The target is a nucleotidyltransferase.

Target sequence: MERLRQRYEDAKRALKTLEEVINEPYSLVVRDATIQRFEYTFEAVWKFLREYLRNKEGIICNSPKSCFRETFGLGFLKEEEAAEFLEMTDRRNETSHTYKEEVAQLIYSKTKGYFFLMQNLVNKLVDKL

Starting antibody Fv, with heavy (H:) and light (L:) chains each numbered sequentially: VH: QVQLQESGPGLVAPSQSLSITCTVSGFSLRRYSDNWVRQPPGKGLEWLGMIKYNGNTNYNSALKSRLSISKDNSKSQVFLKMNSLHTDDTARYYCARSFLRAFLYWGQGTTLTVSS VL: DIVLTQSPASLSASVGETVTITCRASGNVDKYVAWYQQKQGKSPQLLVYYASLLEDGVPSRFSGSGSGTQYSLKINSLQPDDFGSYYCQHSDENSLTFGGGTKLEIK

Co-folded model of the target and the binder:
């Protein structure tokens, strides 16, 4: 329970930082900050999800994609949302390649939608606590 | 890990009925569809039907009048029944569990021969 | 019901070549296309789902693409283990269909 509460607080804090930057006017500095905040927000959110599944559902999953599959199976995600979280995982894995302009622009262009998906998932998990 | 295994009669006479059982172990998904797929020797894959976690069923329209899919959640089993067998029903029968409308988990299949 | 037209029906290629298999749907399938590999005497195995999502453990030389009614599976740098049969598949909420299959043989 203590670990689950800590993971939630980390996810909530990360989501707040991401929310703040997605509303800023575009610049290369804002784009870099957005991608960085997406990266660590994704990590915080899926680690909260993993702990929730272990603690509250007795489910072990050791990768983001496997955790999102289990989350769909529990009914927390619509089919389309599950597909988007799987695609989001691929974009997260590409953040080490943002020195390529096309990769950076792709991730940036999707991050606002990813924020709402992650915020909605976290809200659903908290409602079950 | 999720595993599926089919068991069935192997050989059945024409005009009789088929019953095949799919046993699921290592259950990890709760919102899923379990499907039956067959493959005649040397031919492609043919979907027969599905049963969703809530018990709702859908069938291949060409075979619907002869098919029944049911399940027993307490035993983690899914059942296929097919009536009025023909020699054309000779095939390998698979059960498969879907995610995002694709078959993530497959059984090894069981062979049915319909012969006099 | 959606009909999937898979082409080619058979294909001969050498190790190291790149091949593309196509799947055309009779109507918009909204990326709900999956690809399977089936080796002789074995169950099918999922390679790609939702048009482009690679299943865990599938080599990155496999890739799926497409939208609307046109979908493809691409296999770069063919390996000996890649020869076998390939199927595309579509499902909506109530029904499911397979393509006719593609047999990939060593040249």
């Amino acid at each position: 329970m203590e670990r689950l509460r800590q993971r939630y607080e980390d996810a909530k804090r990360a989501l707040k930082t991401l929310e703040e930057v997605i509303n800023e006017p575009y610049s290369l500095v804002v784009r870099d900050a957005t991608i960085q905040r997406f990266e660590y927000t994704f990590e915080a959110v899926w680690k909260f999800l993993r702990e929730y599944l272990r603690n509250k559902e007795g489910i072990i999953c050791n990768s983001p994609k496997s955790c999102f599959r289990e989350t769909f199976g529990l009914g927390f995600l619509k089919e389309e949302e599950a597909a988007e979280f799987l695609e989001m995982t691929d974009r997260r894995n590409e953040t080490s390649h943002t020195y390529k302009e096309e990769v950076a622009q792709l991730i940036y262009s999707k991050t606002k939608g990813y924020f709402f998906l992650m915020q909605n998932l976290v809200n659903k998990l908290v409602d079950k606590l | 890990q999720v595993q599926l295994q089919e068991s069935g009669p192997g050989l059945v006479a024409p005009s009789q009925s088929l019953s095949i059982t799919c046993t699921v172990s290592g259950f990890s998904l709760r919102r899923y569809s379990d499907n039956w797929v067959r493959q005649p020797p040397g031919k492609g894959l043919e979907w027969l039907g599905m049963i969703k976690y809530n018990g709702n069923t859908n069938y291949n329209s060409a075979l619907k009048s002869r098919l029944s899919i049911s399940k027993d959640n307490s035993k983690s089993q899914v059942f296929l029944k097919m009536n009025s067998l023909h020699t054309d029903d000779t095939a390998r029968y698979y059960c498969a569990r879907s995610f995002l409308r694709a078959f993530l988990y497959w059984g090894q299949g069981t062979t049915l021969t319909v012969s006099s | 019901d959606i009909v999937l037209t898979q082409s080619p029906a058979s294909l001969s290629a050498s190790v190291g070549e790149t091949v593309t298999i196509t799947c055309r749907a009779s109507g918009n399938v909204d990326k709900y296309v999956a690809w399977y590999q089936q080796k002789q005497g074995k169950s099918p195995q999922l390679l790609v789902y939702y048009a482009s999502l690679l299943e865990d453990g599938v080599p990155s030389r496999f890739s799926g693409s497409g939208s609307g009614t046109q979908y493809s599976l691409k296999i770069n740098s063919l390996q000996p283990d890649d020869f076998g049969s390939y199927y595309c598949q579509h499902s909506d909420e109530n029904s499911l269909t397979f393509g006719g299959g593609t047999k990939l043989e060593i040249k």

All structures and binding effects here come from computation rather than measurement.

## Variant 1: L:Tyr50

Leucine in place of L:Tyr50, in CDR-L2, is predicted to be neutral. Both side chains rest against target Ala83, so this small nonpolar contact apparently does not require an aromatic ring. Nearby, H:Leu100 shifts from target Ala83 to Ala82, H:Phe99 loses touch with target Leu86, and L:Asp56 gives up its salt bridge to target Arg69. The starting design remains the baseline.

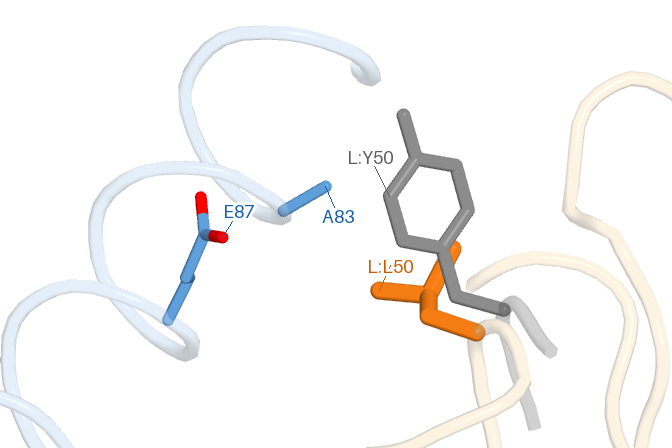
Leucine in place of L:Tyr50 beside target Ala83 and Glu87, with the old side chain gray, the new one orange and target residues blue. Here and below, any dashes link polar atoms that lie close in one sampled model; only those that persist from model to model count as bonds in the text.

## Variant 2: H:Ser28, H:Arg101, L:Tyr50 and L:Leu53

With arginine in place of H:Ser28, proline in place of H:Arg101, tryptophan in place of L:Tyr50 and arginine in place of L:Leu53, predicted affinity falls sharply. No reliable pose emerges, so we can reason only from the old contacts.

H:Ser28 just grazes target Glu70, but H:Arg101 forms a salt bridge with target Glu79 that proline cannot make. L:Leu53 lies against target Leu86 and Glu87, where arginine would bring charge to a partly greasy patch, and tryptophan adds bulk beside Ala83. Any of these could contribute, and none is kept.

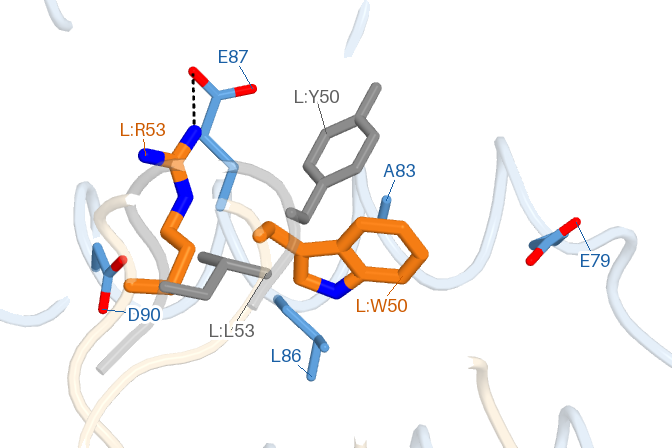
Arginine in place of L:Leu53 and tryptophan in place of L:Tyr50, with target Glu79, Ala83, Leu86, Glu87 and Asp90.

## Variant 3: H:Phe99 and L:Leu54

Threonine in place of H:Phe99, together with tyrosine in place of L:Leu54, is predicted to be strongly deleterious. In the baseline, H:Phe99 reaches from CDR-H3 to target Arg69, Phe72 and Leu86, whereas L:Leu54 only brushes target Lys65. A short, polar threonine probably cannot cover the same nonpolar surface, although the tyrosine may share the blame. The complex is too uncertain to tell, and the baseline stands.

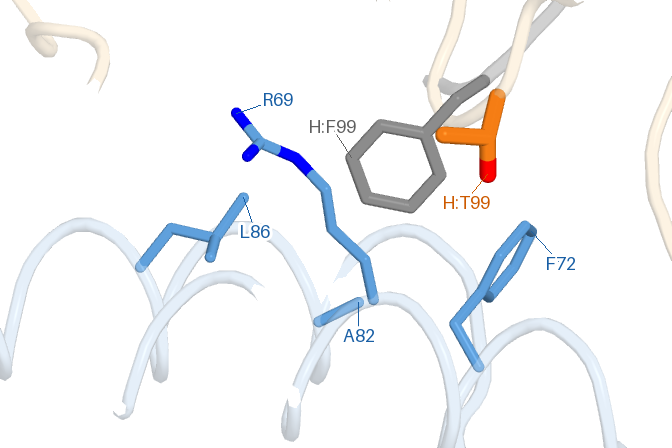
Threonine in place of H:Phe99, with target Arg69, Phe72, Ala82 and Leu86.

## Variant 4: H:Arg30 and L:Tyr32

Computed binding goes down with tryptophan in place of H:Arg30 and arginine in place of L:Tyr32. H:Arg30, in CDR-H1, lies over target Gly73 and Leu74 at the end of a helix, where a rigid indole may fit less easily than a flexible chain. L:Tyr32 contacts target Glu79, so arginine there might seem a natural partner, but the model offers no dependable pose showing such a pair. Both mutations are dropped.

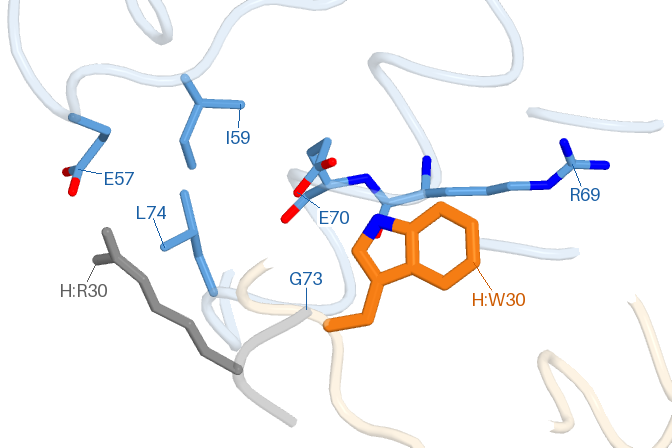
Tryptophan in place of H:Arg30, with target Glu57, Ile59, Arg69, Glu70, Gly73 and Leu74.

## Variant 5: H:Phe99

Tyrosine in place of H:Phe99 makes predicted affinity decrease steeply. A single added hydroxyl is enough to leave the binder without a credible placement. The likely reading is that the space between target Arg69, Phe72 and Leu86 has no room for the extra atom, or no way to satisfy a buried polar group. Phenylalanine stays.

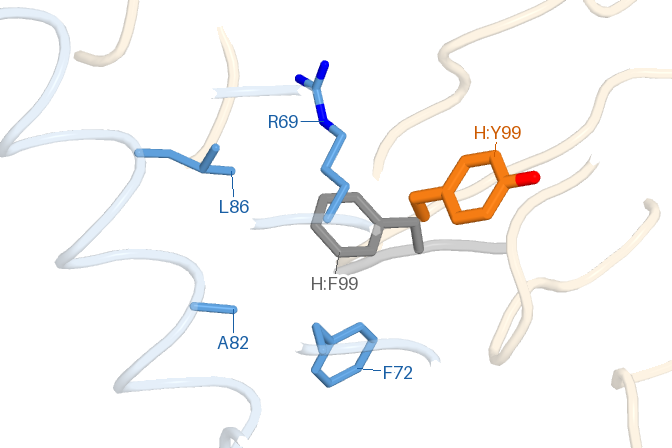
Tyrosine in place of H:Phe99, with target Arg69, Phe72, Ala82 and Leu86.

## Variant 6: H:Arg101

Glycine in place of H:Arg101 is predicted to be highly deleterious. The arginine both leans on target Glu79 and pairs with its charge. Glycine does neither and may also loosen CDR-H3, and no convincing complex is found. Because this mutation comes alone, it shows that the prediction depends heavily on this residue, which is retained.

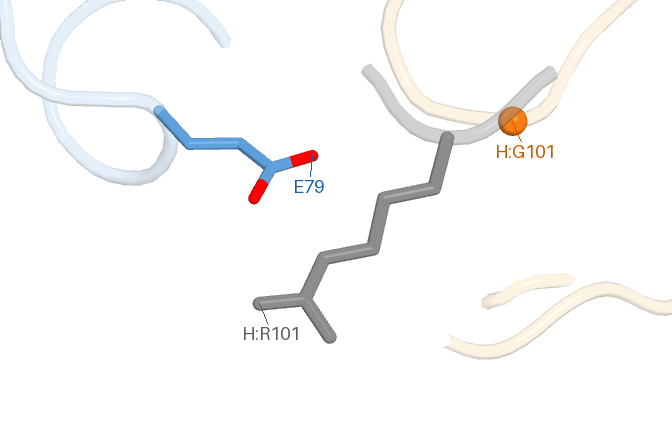
Glycine in place of H:Arg101, with target Glu79.

## Variant 7: H:Phe99 and L:Leu53

With methionine in place of H:Phe99 and isoleucine in place of L:Leu53, predicted affinity rises. Methionine keeps the contacts with target Arg69 and Phe72, though not Leu86, while isoleucine covers target Leu86 and Glu87 as leucine did. H:Leu100 moves off target Ala83 onto Phe72 and Ala82, and H:Arg31 gains a hydrogen bond to the Phe72 backbone. The salt bridge from L:Asp56 to target Arg69 is lost.

Flexible and still nonpolar, methionine may let the heavy-chain loops settle around Phe72, but neither mutation is tested separately. The pair becomes the new baseline.

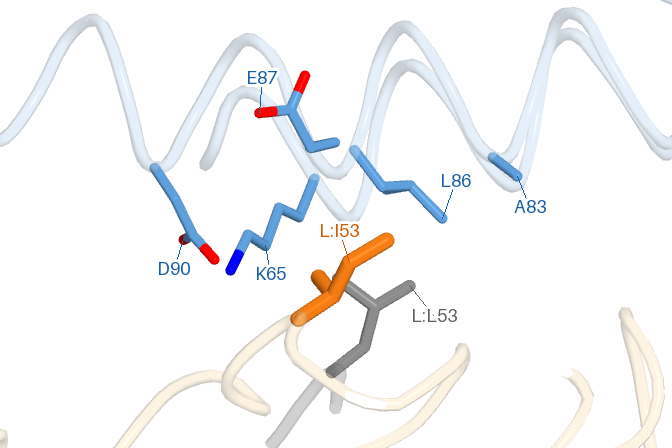
Isoleucine in place of L:Leu53, with target Lys65, Ala83, Leu86, Glu87 and Asp90.

## Variant 8: H:Leu104 and L:Asp56

Glutamine in place of H:Leu104 and arginine in place of L:Asp56 send computed binding far down. H:Leu104 presses against target Arg69, and L:Asp56 now hydrogen-bonds to target Ser63 while touching Lys65. Glutamine makes a nonpolar contact polar, and arginine puts positive charge near target Lys65 and Arg69. Both are plausible costs that cannot be separated without a trustworthy pose, and neither mutation is carried forward.

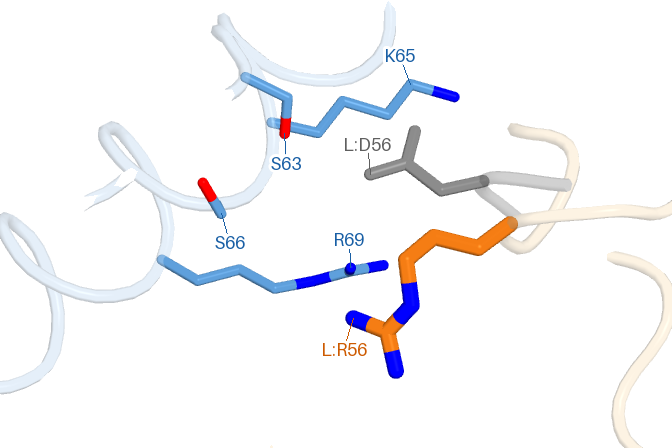
Arginine in place of L:Asp56, with target Ser63, Lys65, Ser66 and Arg69.

## Variant 9: H:Arg30, H:Lys52, H:Arg101 and H:Leu104

This variant has threonine in place of H:Arg30, histidine in place of H:Lys52, glycine in place of H:Arg101 and isoleucine in place of H:Leu104. Predicted affinity decreases greatly, and the pose is unresolved. H:Arg30 touches target Gly73 in the baseline, H:Leu104 touches Arg69, and H:Lys52 has no stable partner. The glycine removes the Glu79 salt bridge and was very costly on its own, so it could account for the result, which says little about the other three. The baseline is unchanged.

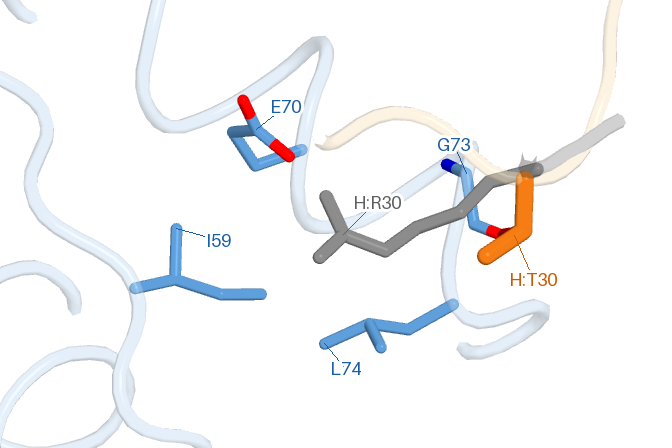
Threonine in place of H:Arg30, with target Ile59, Glu70, Gly73 and Leu74.

## Variant 10: H:Leu100, H:Arg101, L:Tyr50 and L:Asp56

Combining glutamine in place of H:Leu100, serine in place of H:Arg101, phenylalanine in place of L:Tyr50 and tyrosine in place of L:Asp56 is predicted to be severely deleterious. Again the binder cannot be placed with confidence.

Serine cannot reproduce the salt bridge to target Glu79, and glutamine brings an amide to where H:Leu100 nestles among target Phe72, Glu79 and Ala82. Tyrosine removes the acid beside target Ser63 and Lys65. The phenylalanine near target Ala83 looks mildest, since leucine was tolerated there, but all four are discarded.

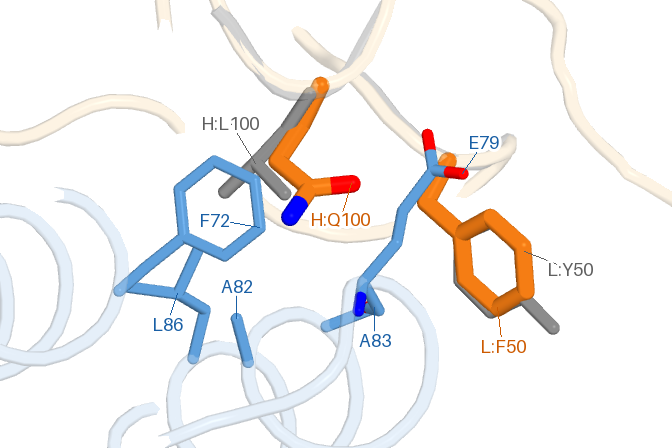
Glutamine in place of H:Leu100 and phenylalanine in place of L:Tyr50, laid onto the earlier design's pose, with target Phe72, Glu79, Ala82, Ala83 and Leu86.

## Variant 11: H:Arg31, H:Leu104, L:Val29 and L:Asn94

With asparagine in place of H:Arg31, isoleucine in place of H:Leu104, alanine in place of L:Val29 and serine in place of L:Asn94, computed binding goes up. The shorter asparagine keeps the packing and backbone hydrogen bond at target Phe72, while relinquishing Gly73 and Leu77. Its neighbor H:Arg30 gains a main-chain hydrogen bond with target Gly73. Isoleucine preserves the contact with target Arg69, and neither light-chain position engages the target steadily, before or after.

A better-seated CDR-H1 is a reasonable explanation, though no single mutation can claim the credit. All four enter the baseline.

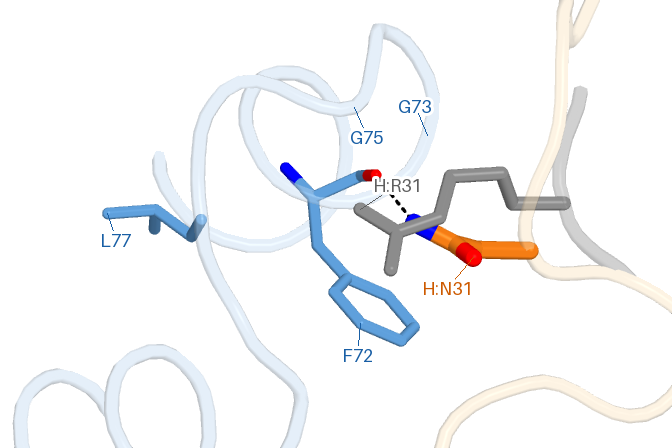
Asparagine in place of H:Arg31, with target Phe72, Gly73, Gly75 and Leu77.

## Variant 12: H:Arg30 and H:Tyr32

Predicted affinity falls a long way with threonine in place of H:Arg30 and phenylalanine in place of H:Tyr32. Besides its main-chain bond to target Gly73, H:Arg30 now lies along Leu74 and Gly75. Threonine could make that bond in principle, but has less reach and may favor a different loop shape. H:Tyr32 has no lasting target contact, so any effect there is probably indirect. No firm pose settles the question, and the baseline holds.

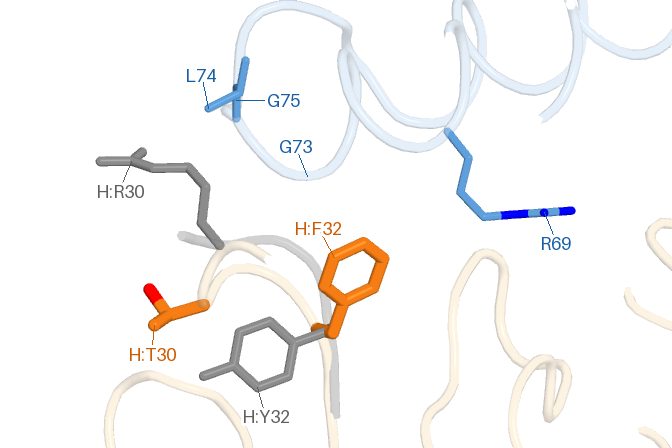
Threonine in place of H:Arg30 and phenylalanine in place of H:Tyr32, laid onto the earlier design's pose, with target Arg69, Gly73, Leu74 and Gly75.

## Variant 13: L:Tyr49

Phenylalanine in place of L:Tyr49, a framework residue just before CDR-L2, is predicted to be beneficial. The tyrosine hydrogen-bonds to target Arg69 and rests on Leu86. Without the hydroxyl, the ring packs against both, and H:Met99 no longer touches Arg69. Since L:Glu55 offers this arginine a charged partner, a nonpolar face may serve it better than another hydrogen bond. The mutation joins the baseline.

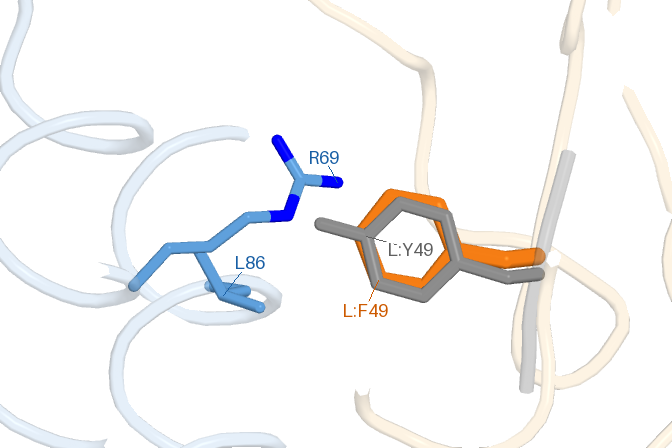
Phenylalanine in place of L:Tyr49, with target Arg69 and Leu86.

## Variant 14: L:Phe49 and L:Glu93

Predicted affinity decreases with tyrosine in place of L:Phe49 and aspartate in place of L:Glu93. The hydrogen bond to target Arg69 returns, as does that residue's contact with H:Met99, while the ring's packing on it disappears. Neither acid at L:93 contacts the target consistently. The tyrosine is therefore the likelier cause, in agreement with the previous variant, and phenylalanine stays.

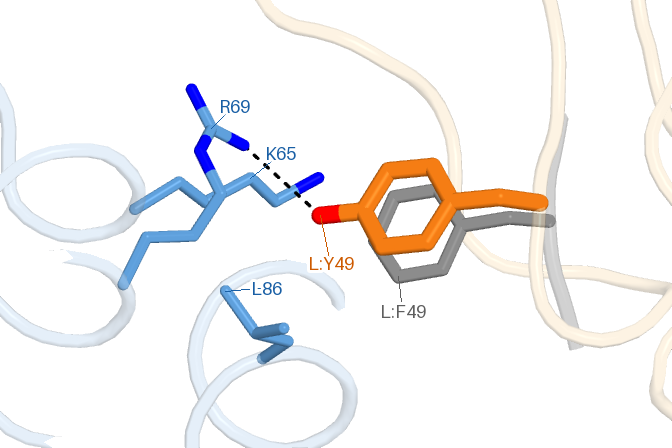
Tyrosine in place of L:Phe49, with target Lys65, Arg69 and Leu86.

## What the target wants

Variant 13 is the best design, with predicted binding far above the start and a moderately confident interface. It carries H:Asn31, H:Met99, H:Ile104, L:Ala29, L:Phe49, L:Ile53 and L:Ser94.

Final sequence: VH: QVQLQESGPGLVAPSQSLSITCTVSGFSLRNYSDNWVRQPPGKGLEWLGMIKYNGNTNYNSALKSRLSISKDNSKSQVFLKMNSLHTDDTARYYCARSMLRAFIYWGQGTTLTVSS VL: DIVLTQSPASLSASVGETVTITCRASGNADKYVAWYQQKQGKSPQLLVFYASILEDGVPSRFSGSGSGTQYSLKINSLQPDDFGSYYCQHSDESSLTFGGGTKLEIK

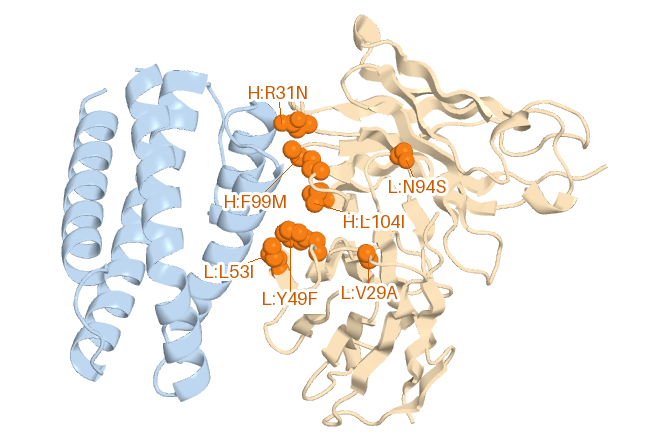
The whole final complex, with the target pale blue, the binder pale orange and side chains that differ from the start as orange spheres.

The predictions favor nonpolar side chains over the target's helical surface: H:Leu100 on Phe72 and Ala82, L:Ile53 on Leu86, and H:Ile104 and L:Phe49 on Arg69. H:99 does well as methionine or phenylalanine, although the methionine has no steady target contact in the final model.

Around these, the favored design pairs H:Arg101 with target Glu79 and L:Glu55 with Arg69, and holds L:Asp56 beside Ser63 and Lys65. CDR-H1, with H:Arg30 and H:Asn31, hydrogen-bonds to the target backbone at Phe72 and Gly73, while the main chain of L:Leu54 bonds to target Lys65 and Asp90.

The clearest things to avoid, according to the predictions, are stripping away the H:Arg101 side chain and putting tyrosine at H:99 or L:49. Glutamine at H:100 or H:104, arginine at L:53 or L:56, and replacements for H:Arg30 also look unfavorable, but appear only alongside other mutations.